Mutating a helical minibinder against ribosomal protein uL10

The starting design is a 65-residue minibinder with three helices, modelled against large ribosomal subunit protein uL10 from a Deltaproteobacteria bacterium. Nothing here has been made or assayed, so every structure and every effect on binding is a prediction.

Target: MNRTQKADAVAEFSDRLARAPFVAVADYRGITVEQVNGLRRALEKEGIEYRVIKNTLAKRAIAGTPMEDLGAHLTGMCGWIISGEDPVAAAKALRDNVKDLVKAEKFTVKGGYFDGQTLDPSGVAKVADLPSKEELLSLLLRTLQAAPRQVMGVIRGPARDLMYLLKNYEDKLAGSDAAE

Starting binder: HGYLEFLRELIAAMADFIRRVDTGEVSSGEEIMRAHDEMLERVLNIYRRFYGAEWVDRKVAEHNQ

The predicted pose of the binder on its target:
């Protein structure tokens, strides 16, 4: 790859990452080419891009961005998991598709990026525990539309209960991000 | 457009409705029902702003079938 091709690749990757609400970096050294291709296809079905790029180019792409701290993880064979529109759905899909490989110690999430912050592996796992946009919308509709209109205490109760549930999710994210 | 800001906006919409009932700003059954309908519309508008009106309105229509 010549100097112009490398610059184009860095610019394209940087632009792709800038649009992504969730990104994960993983070590995939322990899996076969067939397993990598199977994982890539499974993730792409769910709108999630799996990409391999030389670590030196990836480091250039994230330099000066909010993802820059991910550069410390870019050693060895790294794969990039780049979300579509729904970062929580992407984190869930990653968890579900690599569960057996992680258990076999053939795939290791090294870190990620979500909602303006870099995350360690534990933080990436916590994103997968959040409700997705569709799951949350379904819950909101079932909860708030079912309340009886004529019973004052009942109609306020569902909104209060749901508010506290959402506060628990907010605290989970804020707590994982606190200086610990 | 972060996920935390999205959650915070939803929480604020519900908290505002609860406050209006708790403080007596709305107190008749009709006033409370109207305030609840306003809160629901605010919630849906937050969703539309964060995730697009077309997707949201389709999912709401599917739910209401």
């Amino acid at each position: 790859m010549n100097r112009t091709q490398k610059a184009d690749a860095v610019a394209e990757f940087s632009d792709r990452l800038a649009r992504a609400p969730f990104v994960a970096v993983a070590d995939y050294r322990g899996i076969t080419v067939e397993q990598v291709n199977g994982l890539r296809r499974a993730l792409e079905k769910e709108g999630i891009e799996y990409r391999v790029i030389k670590n030196t180019l990836a480091k250039r792409a994230i330099a000066g961005t909010p993802m820059e701290d991910l550069g410390a993880h870019l050693t060895g064979m790294c794969g990039w998991i780049i979300s579509g529109e729904d970062p929580v759905a992407a984190a869930k899909a990653l968890r579900d598709n690599v569960k057996d490989l992680v258990k076999a110690e053939k795939f290791t999430v090294k870190g990620g990026y979500f909602d303006g912050q870099t995350l360690d592996p534990s933080g990436v796992a916590k994103v997968a525990d959040l409700p997705s946009k569709e799951e949350l919308l379904s819950l909101l509709l079932r909860t708030l539309q079912a309340a009886p209109r004529q019973v004052m205490g009942v109609i306020r109760g569902p909104a209060r209960d749901l508010m506290y549930l959402l506060k628990n999710y907010e605290d989970k994210l804020a707590g994982s991000d606190a200086a610990e | 457009h972060g996920y935390l800001e999205f959650l915070r906006e939803l929480i604020a919409a519900m908290a505002d409705f609860i406050r209006r009932v708790d403080t007596g700003e709305v107190s008749s059954g009709e006033e409370i029902m109207r305030a609840h309908d306003e809160m629901l519309e605010r919630v849906l508008n937050i969703y539309r702003r964060f995730y697009g009106a077309e997707w949201v309105d389709r999912k709401v229509a599917e739910h209401n079938q």

Binder helix 1 lies along the target's helical stretch from R156 to L173, with its N-terminal end reaching F114 and D115. Helices 2 and 3 cover the target from K133 to I155. Much of the contact is hydrophobic, with salt bridges to target E134, R149, R156 and E170. Each step mutates the incumbent, meaning the best design so far, and is judged against it. Mutations are always in the binder.

1. M14I changes a helix 1 methionine that rests against target L162, M163 and L166. Predicted binding is essentially unchanged, and the starting design remains the incumbent. Isoleucine keeps L162 and M163 and trades L166 for A159. Elsewhere, binder I11 loses target M163 and binder D22 gains a salt bridge to target R160. This hydrophobic patch appears to accept either side chain.

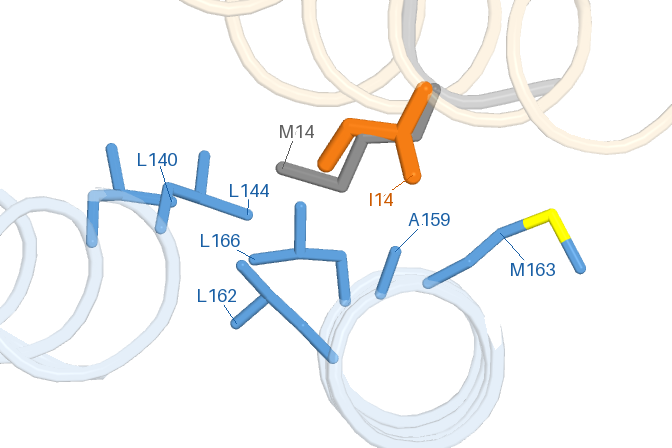
M14I beside target A159, L162, M163 and L166, with the old side chain gray, the new one orange and target residues blue. In every panel, a dashed line is a polar contact in that particular model; some don't hold up in repeat predictions, and the text doesn't count them.

2. I32E puts a charge on helix 2, where the isoleucine touches target I155. The mutation is predicted to strengthen binding, and this design becomes the incumbent. Glutamate still lies against I155, and binder D22 pairs with target R160. An acid may suit a region near the target's arginines, but the same salt bridge appears in step 1 without benefit, so the contacts do not fully explain the gain.

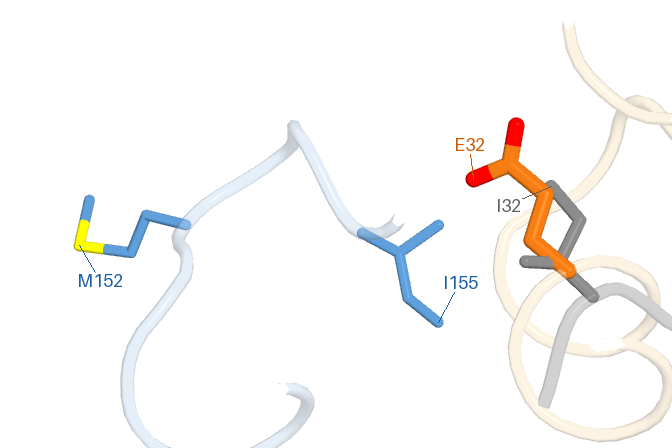
I32E with target M152 and I155.

3. L44N replaces a helix 2 leucine that only grazes target L137 and L141. Predicted binding is reduced, so the leucine stays. Asparagine makes no lasting contact with the target, although binder L4 and K59 add contacts with target D115 and E134. Leucine may matter for holding the binder's helices together beside a hydrophobic surface, a job for which a short, polar side chain with low helix propensity is poorly suited.

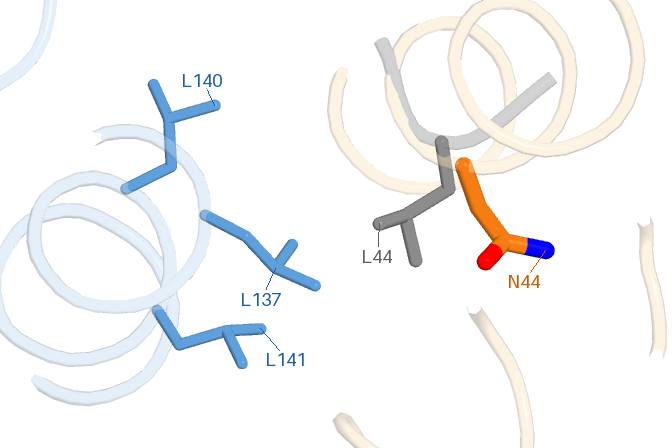
L44N near target L137, L140 and L141.

4. H63F alters the end of helix 3, where histidine lies against target L141 and R142. It makes no real difference to predicted binding and is not kept. Phenylalanine touches the same residues, and binder N64 gains a hydrogen bond to target Q145. Either ring seems able to cover this spot.

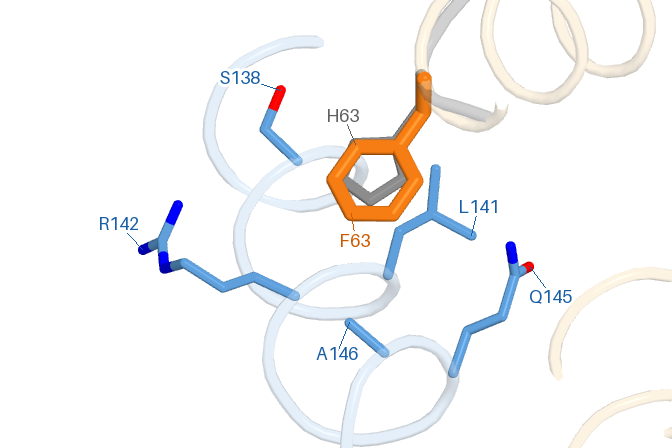
H63F with target L141, R142 and Q145.

5. R8F removes a helix 1 arginine that lies against target E170 and forms a salt bridge with it. Predicted binding is sharply reduced, and the incumbent stands. The variant cannot be placed reliably on the target, so its contacts cannot be read. The likely cause is that an uncharged aromatic ring cannot stand in for arginine as the partner of E170.

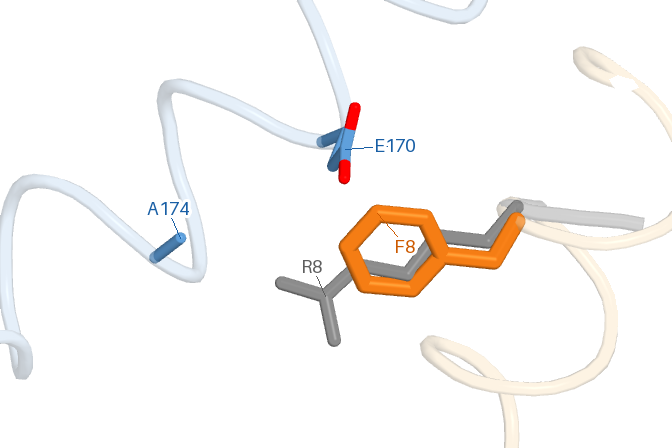
R8F overlaid on the incumbent's pose, with target E170 and A174.

6. M14I/R20A/M33S/Y47A spans helices 1 and 2. M14 touches target L162, M163 and L166, R20 has no regular partner on the target, and M33 touches target I155. Y47 lies against target L137 and L140 and hydrogen bonds to the backbone of K133 and L137. Together the mutations improve predicted binding, and the whole set is carried forward. I14 sits as in step 1, A20 stays off the target, and S33 and A47 merely brush target R149 and L137, respectively. Binder I11 loses target M163, but binder L10, V43 and V56 now reach target L140, L144 and L137, in that order. Removing the bulky tyrosine may let those neighbours settle closer. No single mutation can be credited, though, and M14I was neutral when tried alone.

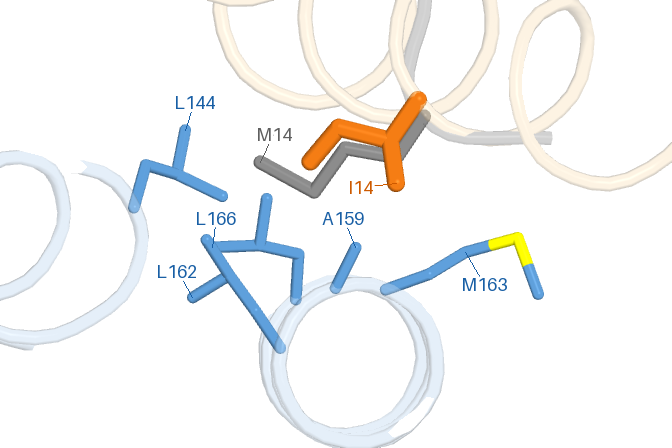
M14I with target L144, A159, L162, M163 and L166.

7. V21D/D22E/E32F/A47E also changes helices 1 and 2. In the incumbent, V21 touches target R156, and D22 forms salt bridges with R156 and R160. E32 touches target I155 and now hydrogen bonds to the G153 backbone, while A47 skims L137. The combination is predicted to weaken binding greatly and is discarded. D21 and E22 both pair with R156, but the R160 bridge is gone. D21 also touches target M152, F32 lies against V151 and M152, and E47 hydrogen bonds to the L137 backbone. The binder shifts as a whole, and its L4 and L7 lose target E170. That displacement may outweigh the new contacts, though it cannot be traced to any one mutation.

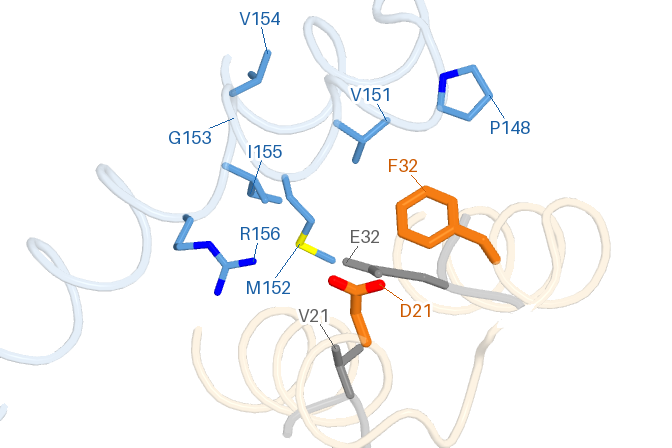
E32F and V21D beside target V151, M152, G153, I155 and R156.

8. Y3I changes the start of helix 1. The tyrosine nestles among target V88, F114 and L130, hydrogen bonds to the P131 backbone, and makes a main-chain hydrogen bond to D115. Predicted binding is reduced, and tyrosine is retained. Isoleucine keeps only the F114 contact. The site probably needs both the reach of the ring and the hydroxyl at its tip, so hydrophobic character alone is not enough.

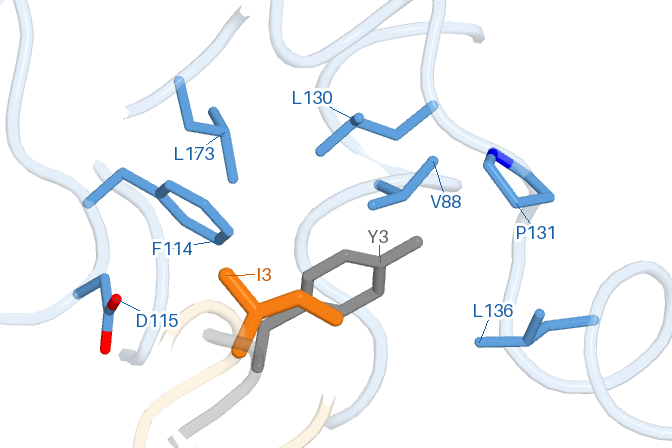
Y3I with target V88, F114, D115, L130 and P131.

9. Y3N/E32Q/K59I/H63Q involves every helix. Y3 and E32 have the contacts described in steps 8 and 7, K59 touches target L137 and forms a salt bridge with E134, and H63 meets target L141 and R142. A large reduction in predicted binding follows, and none of the set is kept. N3 holds F114 and the D115 hydrogen bond but loses the rest of the pocket. Q32 only brushes target M152 and G153, I59 keeps L137 without the salt bridge, and Q63 keeps only L141. Losing the tyrosine plausibly contributes, given step 8, but the shares cannot be separated.

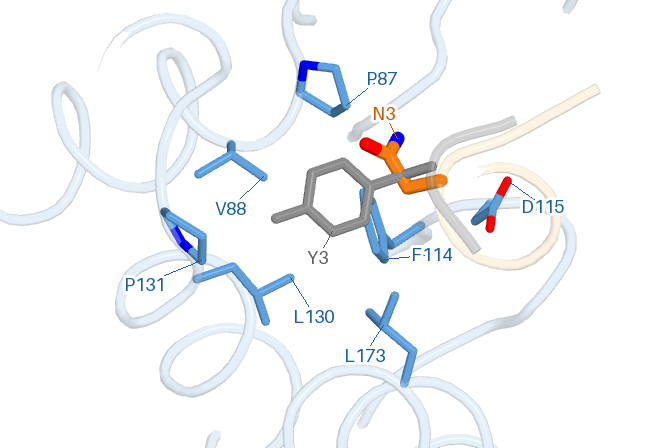
Y3N with target V88, F114, D115, L130 and P131.

10. R8Y/L10K/I11L/N64L falls mostly on helix 1. R8 pairs with target E170, L10 touches target L140 and L166, and I11 touches L166 and K167. On helix 3, N64 makes glancing contact with target Q145. The set is predicted to weaken binding severely, leaving the incumbent in place. No trustworthy bound arrangement emerges. An aromatic residue at position 8 could be enough to explain this, as in step 5, and a lysine between target leucines is probably costly too. The effects of I11L and N64L remain unknown.

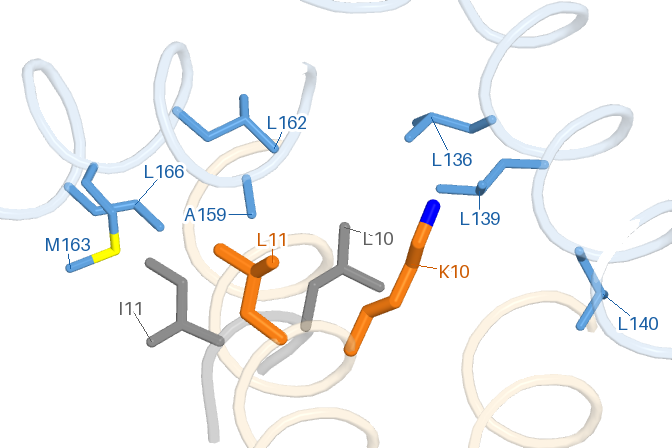
I11L and L10K with target L140, L162, M163 and L166.

11. I18V shortens a helix 1 side chain that touches target R160 and M163. Predicted binding holds steady, and the incumbent keeps I18. Valine retains R160 and exchanges M163 for A159, which suggests that the exact length matters little here.

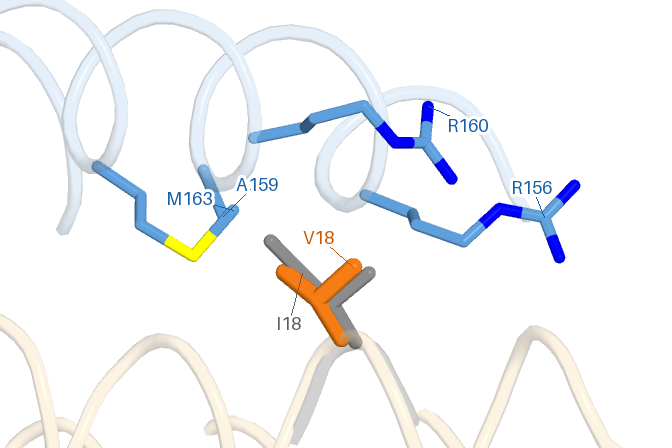
I18V with target R156, A159, R160 and M163.

12. Y51W enlarges the ring at the end of helix 2, which lies against target K133. With predicted binding about the same, the mutation is not adopted. Tryptophan reaches target L136 and L137 as well as K133, but binder V56 loses L137. The larger ring may simply take over surface that a neighbour already covered.

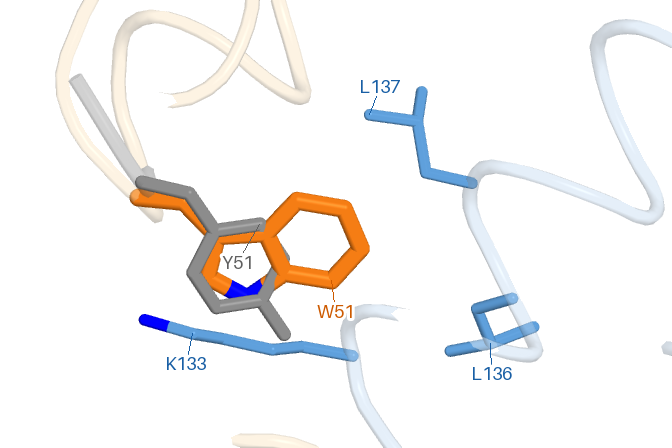
Y51W with target K133, L136 and L137.

13. I18M tries a longer, more flexible side chain in place of the isoleucine contacting target R160 and M163. Predicted binding is unchanged, so I18 stays. Methionine touches R156 and R160, while binder F17 loses R156 and binder D22 loses its bridge to R160. Along with step 11, this suggests a position that tolerates several nonpolar shapes.

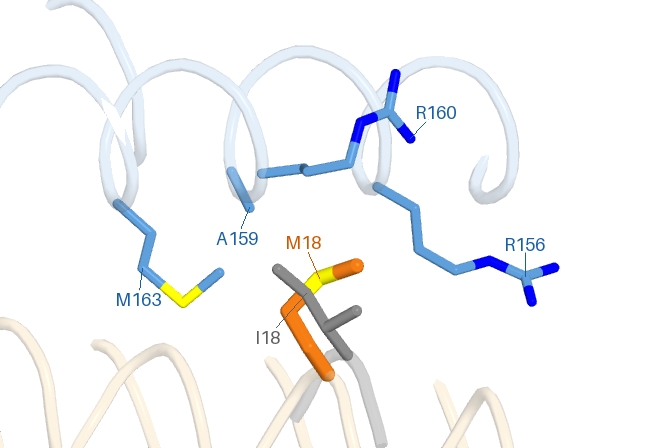
I18M with target R156, A159, R160 and M163.

14. W55F shrinks a helix 3 ring that covers target K133, E134 and L137. The swap leaves predicted binding much as it was and is not taken forward. Phenylalanine keeps the same partners, and binder H63 adds a contact with target Q145. A smaller aromatic group is apparently sufficient.

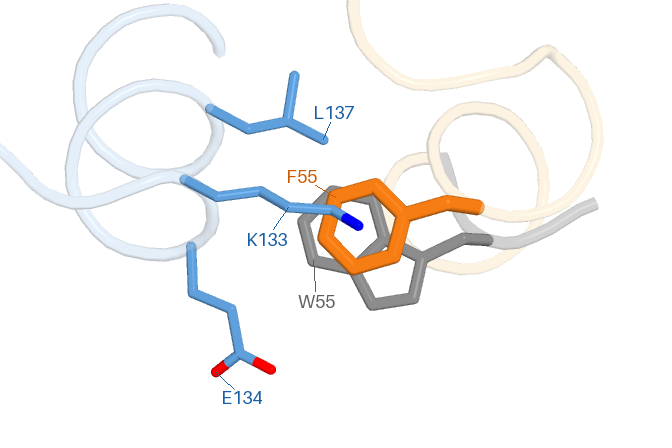
W55F with target K133, E134 and L137.

15. F6L replaces a helix 1 phenylalanine that touches target L136. Predicted binding is improved, making this variant the incumbent. Leucine touches the same L136, and the only other difference is that binder F17 loses target R156. Leucine may fit the space or favor the helix better, but the contacts themselves do not account for the gain.

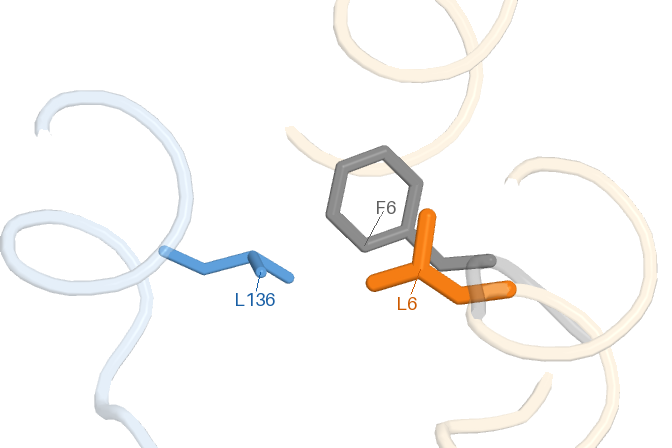
F6L with target L136.

16. A47S adds a hydroxyl to the helix 2 alanine that skims target L137. There is no appreciable change in predicted binding, and alanine remains. Serine lightly touches L137 and L140, while binder F17 loses target I155. Both small residues seem to contribute little directly.

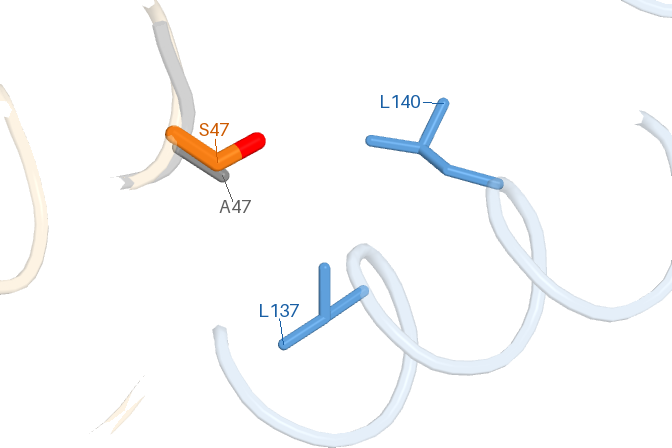
A47S with target L137 and L140.

17. M39Q puts an amide in place of a helix 2 methionine resting against target L144. This is predicted to weaken binding, and M39 is retained. Glutamine has no stable contact with the target, binder H36 loses target L144 and I155, and binder D22 loses its bridge to R160. Binder L10 gains target L136, and binder V21 and E32 gain M152, without making up the difference. A polar group probably loosens the hydrophobic cluster around L144.

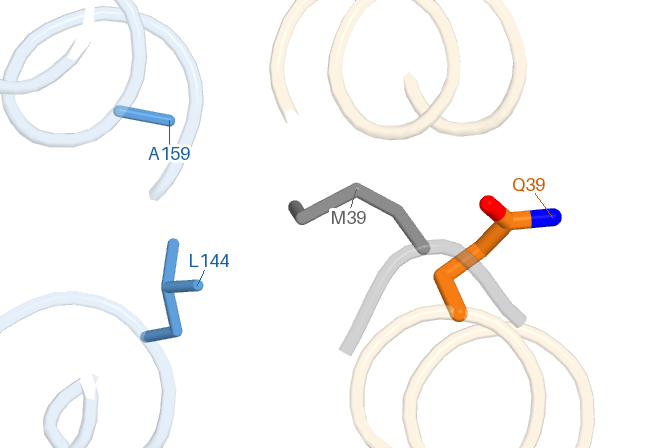
M39Q with target L144 and A159.

18. V21P places proline near the end of helix 1, where valine touches target R156. Predicted binding is effectively unchanged, and the incumbent stays. Proline only grazes R156, but binder F17 touches that arginine and the backbone of binder I18 hydrogen bonds to it. Binder F17 and H36 lose target I155, and the D22 bridge to R160 goes. Proline is probably tolerated because so little of the helix follows it.

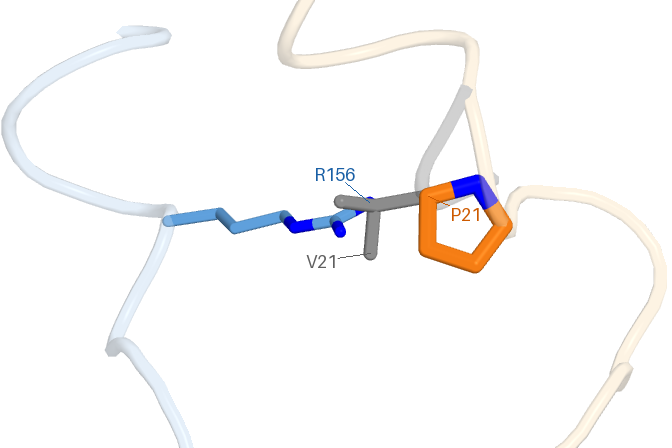
V21P with target R156.

The best design overall is the incumbent from step 15, which carries F6L/M14I/R20A/I32E/M33S/Y47A. Its predicted binding is greatly improved over the start, and its interface is modelled with confidence.

Final binder: HGYLELLRELIAAIADFIRAVDTGEVSSGEEESRAHDEMLERVLNIARRFYGAEWVDRKVAEHNQ

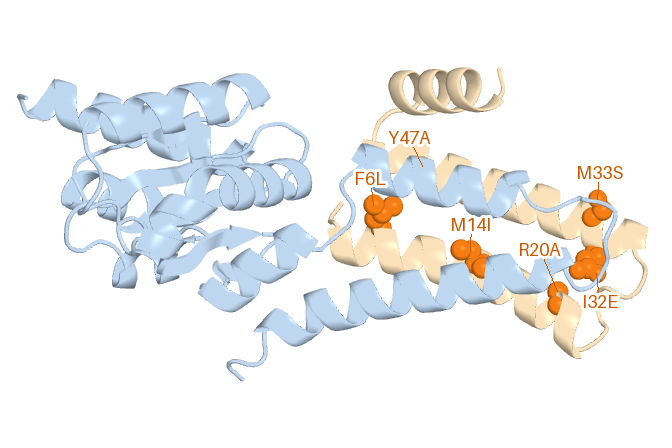
The final complex, with the target pale blue, the binder pale orange and side chains that differ from the start as orange spheres.

For this target, the predictions favor a long hydrophobic face on helix 1, anchored by tyrosine at position 3 in the pocket of target V88, F114 and L130, and by arginine at position 8 opposite target E170. Binder L7, L10, I11, I14 and F17 fill out that face, and D22 pairs with target R156 and R160. Leucine is preferred to phenylalanine at position 6. On helix 2, the predictions favor nonpolar side chains at 39 and 44, beside the target's L137, L141 and L144, and glutamate over isoleucine at 32. A small residue serves at 47, although alanine arrived with other mutations. Helix 3 covers target L137 and L141, with K59 paired to target E134.

There is latitude among the nonpolar residues tried at 14 and 18 and the rings tried at 51, 55 and 63, but none of those swaps improves predicted binding alone. The changes to avoid are smaller side chains at 3, aromatics at 8, polar amides at 39 or 44 and, on less direct evidence, a charge at 10.